# Side-chain replacements in a minibinder against protease La

The target is the bacterial DNA-binding ATP-dependent protease La.

Target sequence: MNPERSERIEIPVLPLRDVVVYPHMVIPLFVGREKSIRCLEAAMDHDKKIMLVAQKEASTDEPGVNDLFTVGTVASILQMLKLPDGTVKVLVEGLQRARISALSDNGEHFSAKAEYLESPTIDEREQEVLVRTAISQFEGYIKLNKKIHQKC

Starting binder sequence: SRALKLKALAPLIKAQTKVSRQILKQLRKMKEDGDDSDIFEHPKLKKLFSKHEKLQKLIIKMIKMIIKGEGSAKDVKKIMKEMEKIVNQ

The predicted pose of the binder on its target:
């Protein structure tokens, strides 16, 4: 007796390089990429929700749709401050994990159709999922740092 | 062992979650007081953001040790002692 999930959302996507974000986490982010700034602005003009998704390789300056992982965290923008140098400080709160079903680029920022992931109520499994999510975000980062140091 | 490192990650995450709750509590207090100052320059919030960043570095360090299959029980103990210092600042 499991009704079909109908909680699909459409949400701006903010790619992350070197940051682990999980539900209930409150973290300041420093955002300098113009596409990422437009993502934040689009969210502020609507419901202040963004989806935080790790890049497969942290050094990718202009990630495409295939450069992102497909599970991330829906977060709320708590505060946003544009600095004189054009960068943005933003404080976000992780809310809930979600899976991307369709990722698109509308020319200004990434947007995704996503479905919320339901978490088990068992504490040990929840902690294991958070740990595995954190680990997966950093496997690409470690490999890429080795390659980058060799470019000279 | 890998099991020891995985087990140590939970208290690190719990410590960082507690800092996140303190940040939210301070933001709520500022809203109640009508304090419109720059949150990124607020002295109490700057301390909390610093703790959060330091804990994030410890979490990442533990994750790297898990992925590489490196680190002894002594290395884990050192990380946990540093966590205690951060929490008690």
């Amino acid at each position: 007796m499991n009704p079909e999930r109908s909680e699909r959302i459409e949400i701006p996507v903010l790619p992350l390089r070197d940051v682990v974000v999980y539900p209930h986490m409150v973290i300041p982010l420093f955002v300098g990429r113009e596409k990422s700034i437009r993502c934040l602005e689009a969210a502020m003009d609507h419901d202040k929700k963004i989806m935080l998704v790790a890049q497969k390789e942290a050094s990718t300056d202009e990630p495409g749709v295939n450069d992102l992982f497909t599970v991330g965290t829906v977060a709320s923008i708590l505060q946003m401050l544009k600095l004189p140098d054009g960068t943005v400080k933003v404080l976000v709160e992780g809310l809930q994990r979600a899976r991307i079903s369709a990722l698109s680029d509308n020319g200004e920022h990434f947007s995704a159709k996503a479905e919320y992931l339901e978490s088990p109520t068992i504490d040990e499994r929840e902690q294991e999922v958070l740990v595995r999510t954190a680990i997966s975000q950093f496997e690409g980062y470690i490999k890429l740092n080795k390659k980058i140091h060799q470019k000279c | 062992s890998r099991a020891l490192k995985l087990k140590a990650l939970a208290p690190l995450i719990k410590a960082q979650t507690k800092v996140s709750r303190q940040i939210l509590k301070q933001l709520r207090k500022m809203k109640e007081d009508g304090d419109d100052s720059d949150i990124f320059e607020h002295p109490k919030l700057k301390k909390l953001f610093s703790k959060h960043e330091k804990l994030q570095k410890l979490i990442i360090k533990m994750i790297k040790m898990i992925i590489k299959g490196e680190g002894s029980a002594k290395d884990v103990k050192k990380i946990m002692k540093e966590m205690e210092k951060i929490v008690n600042q």

All structures and binding effects described here are computed rather than measured, and they may be mistaken.

## 1. Ser20 to Arg and Glu41 to Gln

Modelling Ser20 to Arg with Glu41 to Gln suggests far poorer binding than the starting design. Originally, binder Ser20 in the first helix lies against target Met25 and Val26 and hydrogen-bonds to the Val26 backbone, while binder Glu41 in the loop forms a salt bridge with target Lys89. The variant cannot be placed reliably on the target, and the two effects are not separable here.

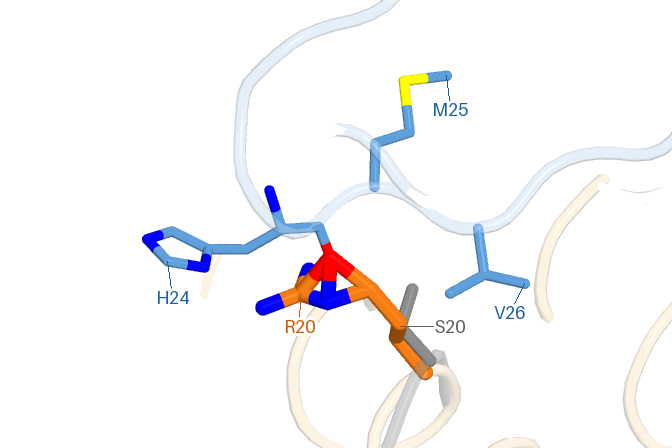
Ser20 to Arg near target His24, Met25 and Val26, with the old side chain gray, the new one orange and target residues blue. These views use one predicted model apiece and draw its polar contacts as dashes; the discussion ignores those that don't recur across predictions.

## 2. Ser20 to Arg

Swap in Arg for Ser20 alone and the predicted binding ends up far weaker. Again no dependable complex emerges, so this replacement is damaging by itself. Serine probably fits close to the target strand, where a long, charged side chain has too little room.

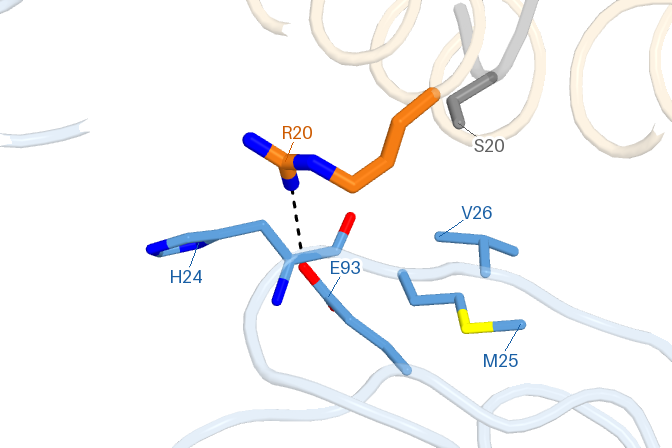
Ser20 to Arg beside target His24, Met25, Val26 and Glu93.

## 3. Gln16 to Tyr

A first-helix replacement, Gln16 to Tyr, greatly weakens predicted binding. Binder Gln16 hydrogen-bonds to target Tyr22, whereas the variant has no trustworthy bound arrangement. A rigid aromatic ring may be too bulky for this site.

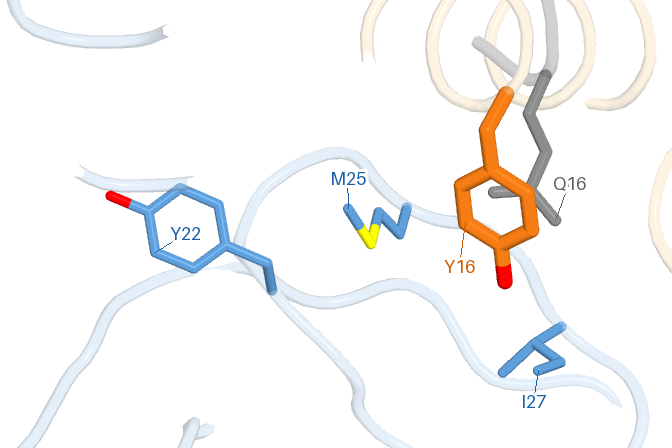
Gln16 to Tyr with target Tyr22, Met25 and Ile27.

## 4. Ile66 to Val

Relative to the current lead, still the starting design, Ile66 to Val makes a poorer predicted binder. Binder Ile66, in the second helix, only grazes target Ile135, and the shorter valine keeps no lasting contact. Even this marginal hydrophobic contact may be useful.

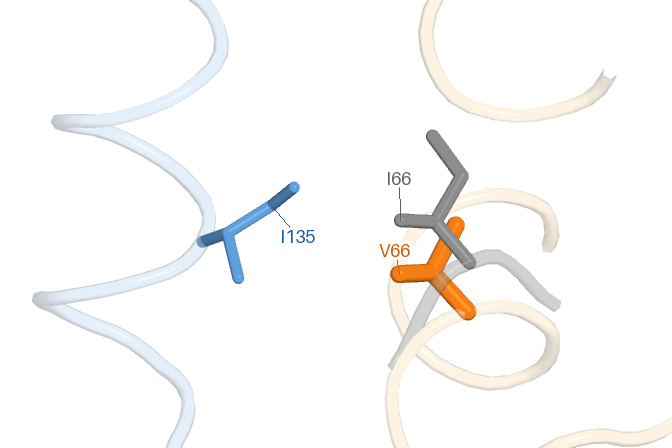
Ile66 to Val near target Ile135.

## 5. Leu24 to Trp and Ile59 to Phe

Modelling Leu24 to Trp with Ile59 to Phe points to much poorer binding. In the current lead, binder Leu24 rests on target Val26 and Glu93, and binder Ile59 brushes target Tyr22. With a larger side chain on each helix, no reliable placement is found. Crowding is plausible, although either replacement could be responsible.

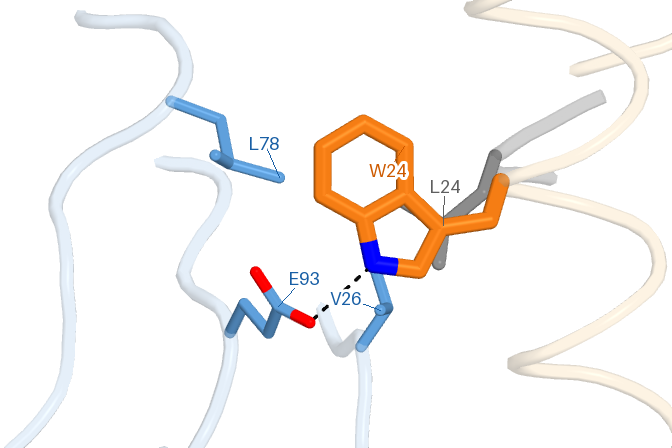
Leu24 to Trp with target Val26, Leu78 and Glu93.

## 6. Asp38 to Asn

Exchange Asp38 for Asn and the design is expected to bind more strongly, becoming the current lead. This binder loop residue only skims target Leu81 in either form, while elsewhere binder Gln56 gains packing against target Val20. The replacement removes a negative charge with little change in shape, but the local contacts do not explain the gain.

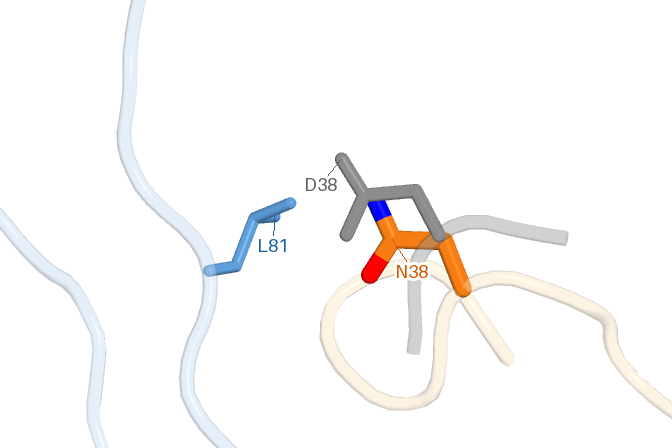
Asp38 to Asn near target Leu81.

## 7. Ser20 to His and Leu24 to Lys

Two first-helix replacements, Ser20 to His and Leu24 to Lys, sharply weaken computed binding. Binder Lys24 stays against target Val26 and forms a salt bridge with target Glu93. Binder His20 still touches target Met25 and Val26 but lacks serine's backbone hydrogen bond, and binder His52 also loses its bond to Val26. The salt bridge apparently cannot offset this looser hold on the strand.

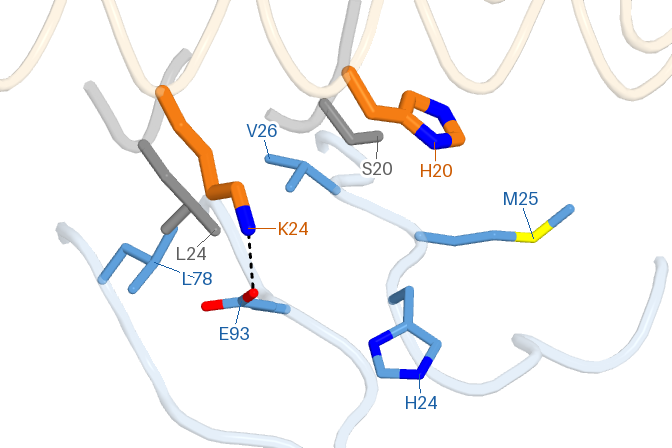
Ser20 to His and Leu24 to Lys with target His24, Met25, Val26, Leu78 and Glu93.

## 8. Leu27 to Tyr and Ile60 to Tyr

Compared with the current lead, Leu27 to Tyr with Ile60 to Tyr gives a better predicted binder, and both are carried forward. The old side chains scarcely reach the target. Binder Tyr27 now lies against target Leu78, Gln79 and Leu91 and hydrogen-bonds to the Leu78 backbone, while binder Tyr60 meets target Asp18 and Phe138. Both rings seem to fill unused space, though neither can be credited individually.

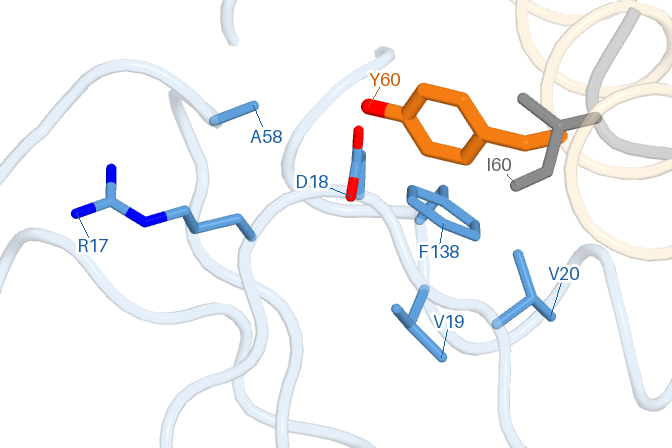
Ile60 to Tyr among target Arg17, Asp18, Val19, Val20, Ala58 and Phe138.

## 9. Leu9 to Tyr and Ile39 to Ala

Evaluating Leu9 to Tyr with Ile39 to Ala predicts far poorer binding. Binder position 9, in the first helix, keeps target Val131 but loses Ile135. In the binder loop, Ala39 gives up packing against target Gln79 and Leu91, bonding to Gln79 through its backbone instead. Reduced hydrophobic contact at either site could account for the decline.

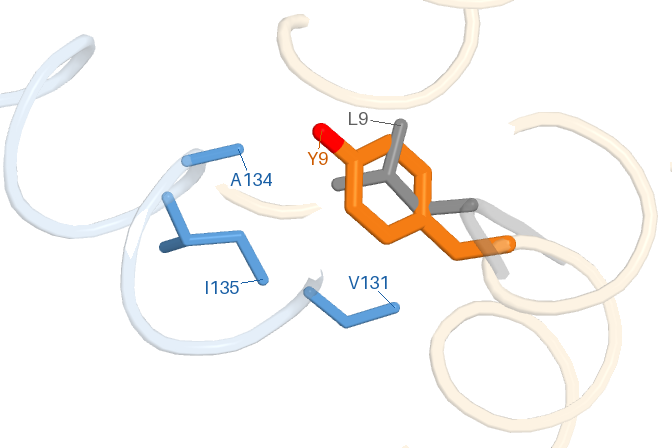
Leu9 to Tyr beside target Val131, Ala134 and Ile135.

## 10. Leu9 to Phe and His52 to Arg

Swap in Phe for Leu9 and Arg for His52, and modelled binding ends up much like that of the current lead, which is retained. Binder Phe9 adds target Ala134 to the Val131 and Ile135 contacts. Binder Arg52, in the second helix, keeps target Ile27 but loses Met25 and the Val26 backbone bond. Gains and losses may roughly cancel.

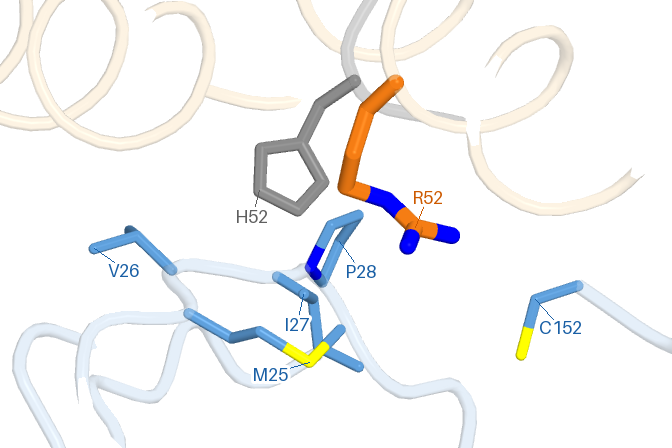
His52 to Arg with target Met25, Val26, Ile27 and Pro28.

## 11. Gln16 to Trp

An aromatic replacement, Gln16 to Trp, severely weakens predicted binding. Binder Trp16 trades the hydrogen bond to target Tyr22 for contact with target Met25, and binder Ile13 loses target Tyr22 and Leu130. As with tyrosine here, a large ring probably disturbs the seating of the first helix.

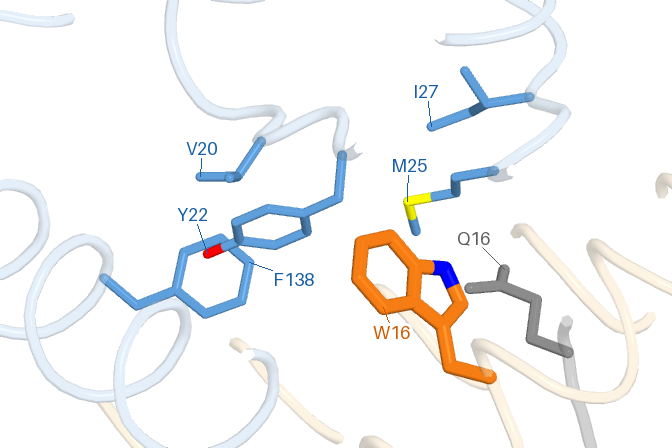
Gln16 to Trp among target Val20, Tyr22, Met25, Ile27 and Phe138.

## 12. Ser20 to Lys and Ile39 to Asn

Relative to the current lead, Ser20 to Lys with Ile39 to Asn makes a far poorer predicted binder. No credible complex shows what replaces serine's bond to target Val26 or isoleucine's packing against target Gln79 and Leu91. The result fits a size limit at binder position 20, although the loop replacement may contribute.

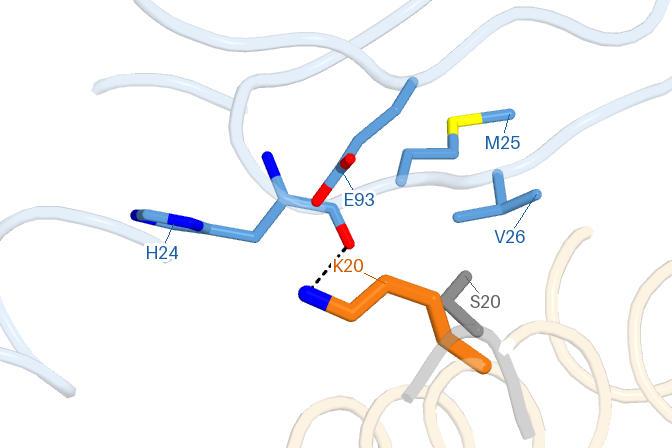
Ser20 to Lys near target His24, Met25, Val26 and Glu93.

## 13. Ile39 to Asn

Modelling Ile39 to Asn alone suggests poorer binding. Binder Asn39 touches and hydrogen-bonds to target Gln79 but no longer reaches target Leu91, so a polar bond seems an inadequate substitute for hydrophobic packing. The loss is milder than in the preceding variant, implying that Lys20 adds its own penalty there.

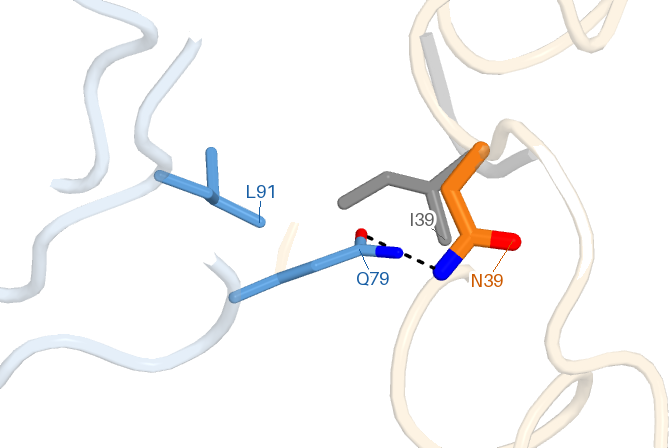
Ile39 to Asn beside target Gln79 and Leu91.

## 14. Leu9 to Phe and Gln16 to Ile

Exchange Leu9 for Phe and Gln16 for Ile, and the design is expected to bind about as well as the current lead, which stays in place. Binder Phe9 covers target Val131 and Ile135, as leucine does. Binder Ile16 settles against target Met25, while binder Thr17 takes over the hydrogen bond to target Tyr22, perhaps compensating for the missing glutamine.

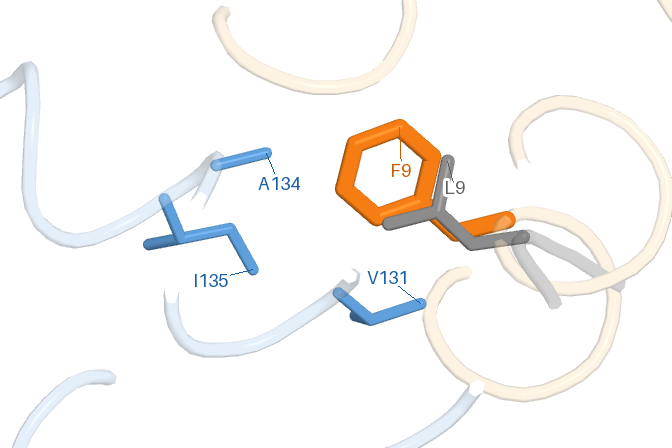
Leu9 to Phe with target Val131, Ala134 and Ile135.

## 15. Gln16 to Ile and His42 to Lys

A helix and loop pairing, Gln16 to Ile with His42 to Lys, strengthens predicted binding and becomes the current lead. Binder Ile16 again meets target Met25, binder Thr17 bonds to target Tyr22, and binder Ile59 gains target Val20. Binder position 42 makes no persistent target contact before or after. The same gains appear in the preceding variant, so they do not fully explain the improvement, and neither replacement is isolated.

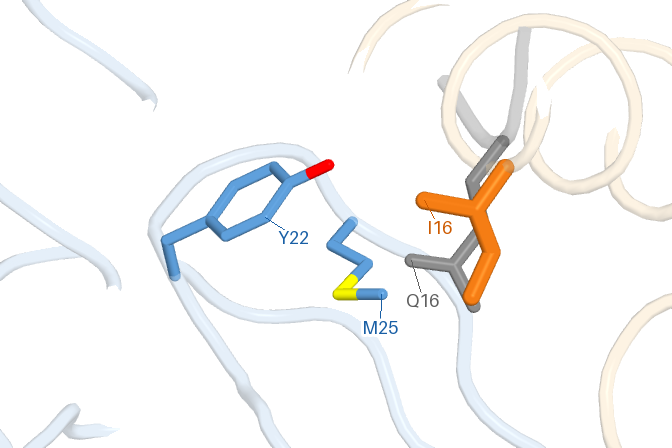
Gln16 to Ile beside target Tyr22 and Met25.

## 16. Leu6 to Ile and Phe40 to Ile

Against the current lead, Leu6 to Ile with Phe40 to Ile yields a poorer predicted binder. Binder position 6 remains at the fringe of target Val131 and Ile135. In the loop, binder Ile40 keeps target Lys89 and Val90 but exchanges Leu81 for Leu91, which binder Ile39 loses. Removing the broad ring may rearrange the loop's packing, though an effect of Ile6 cannot be excluded.

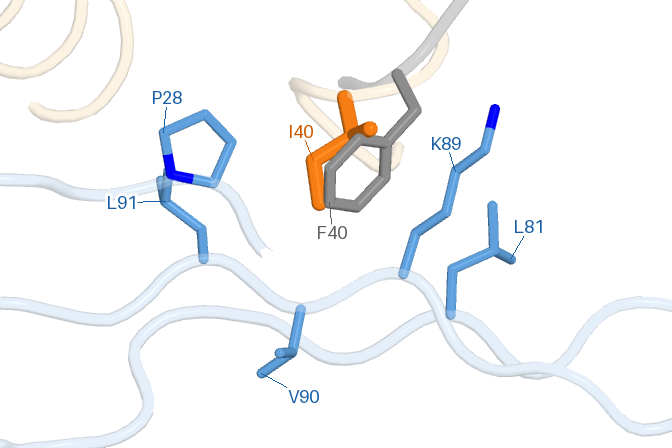
Phe40 to Ile among target Pro28, Leu81, Lys89, Val90 and Leu91.

## 17. Gln56 to Asn and Tyr60 to Ile

Modelling Gln56 to Asn with Tyr60 to Ile, both in the second helix, indicates far poorer binding. Binder Asn56 bonds to the backbone of target Asp18 and Val20 but lacks glutamine's packing against Val19 and Val20. Binder Ile60 touches target Asp18, Val20 and Phe138, yet binder Thr17 and His52 lose their hydrogen bonds to the target. Together, the shorter side chains may shift how the binder sits.

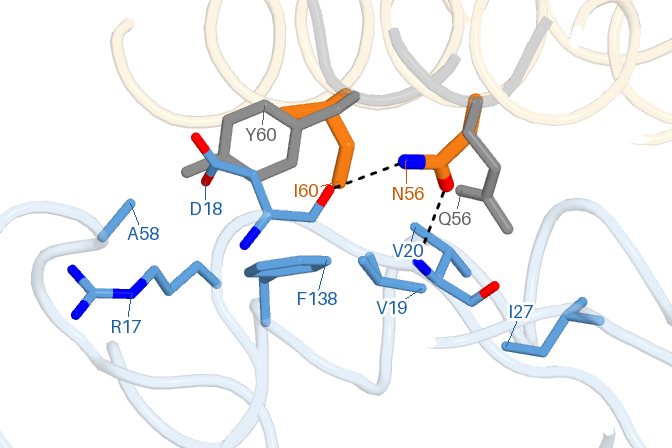
Gln56 to Asn and Tyr60 to Ile with target Asp18, Val19, Val20 and Phe138.

## 18. Ile63 to Tyr

Swap in Tyr for Ile63 and computed binding ends up far weaker. Binder Ile63, in the second helix, nestles against target Ala134 and Phe138, whereas tyrosine lies on Phe138 and Ile142. Binder Leu9 also moves from target Val131 and Ile135 to Phe138, suggesting that the larger ring displaces the binder along the target helix.

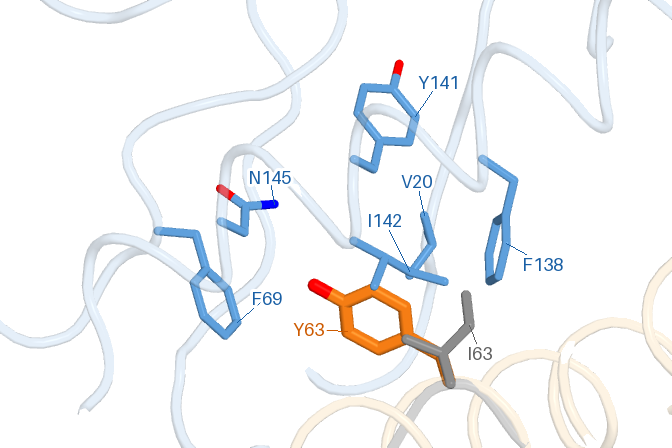
Ile63 to Tyr, with the old binder laid onto the new pose, near target Val20, Phe138, Tyr141 and Ile142.

## The resulting design and the target's preferences

The best design is variant 15, which is predicted to bind far better than the starting design. It carries Gln16 to Ile, Leu27 to Tyr, Asp38 to Asn, His42 to Lys and Ile60 to Tyr.

Final binder sequence: SRALKLKALAPLIKAITKVSRQILKQYRKMKEDGDDSNIFEKPKLKKLFSKHEKLQKLIYKMIKMIIKGEGSAKDVKKIMKEMEKIVNQ

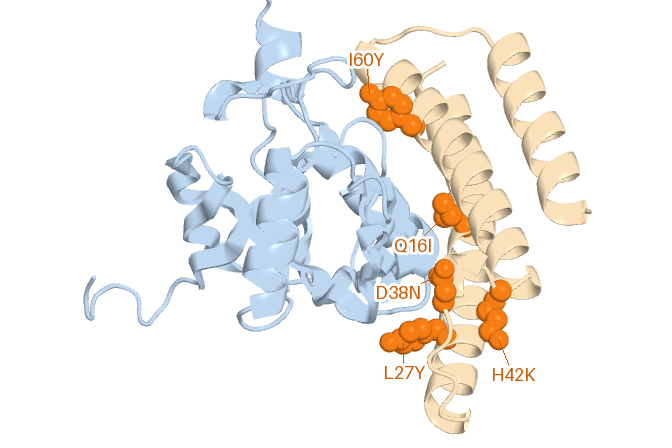
The final complex, with the target pale blue, the binder pale orange and side chains that differ from the start as orange spheres.

The predictions favor a binder that hydrogen-bonds to the target backbone and surrounds those bonds with hydrophobic packing. Binder Ser20 and His52 bond to target Val26, binder Gln56 to target Val20, and binder Tyr27 to target Leu78. Position 20 appears to need a small side chain, since every variant that enlarges it fares far worse, whereas Arg52 is tolerated alongside Phe9.

Along the target helix from Leu130 to Phe138, the models favor nonpolar binder residues at 9, 13, 63 and 67, with Leu or Phe acceptable at 9. In the binder loop, they favor hydrophobic Ile39 and Phe40 over the target strands around Leu81 and Leu91, with neutral Asn38 beside them. Binder position 16 accepts Gln or Ile, with target Tyr22 hydrogen-bonded in either case.

Aromatic rings are predicted to help at binder positions 27 and 60, tested as a pair, where the original side chains hardly reach the target. The predictions argue against large rings at 16 and 63, long side chains at 20, a polar residue at 39 and a shorter one at 66.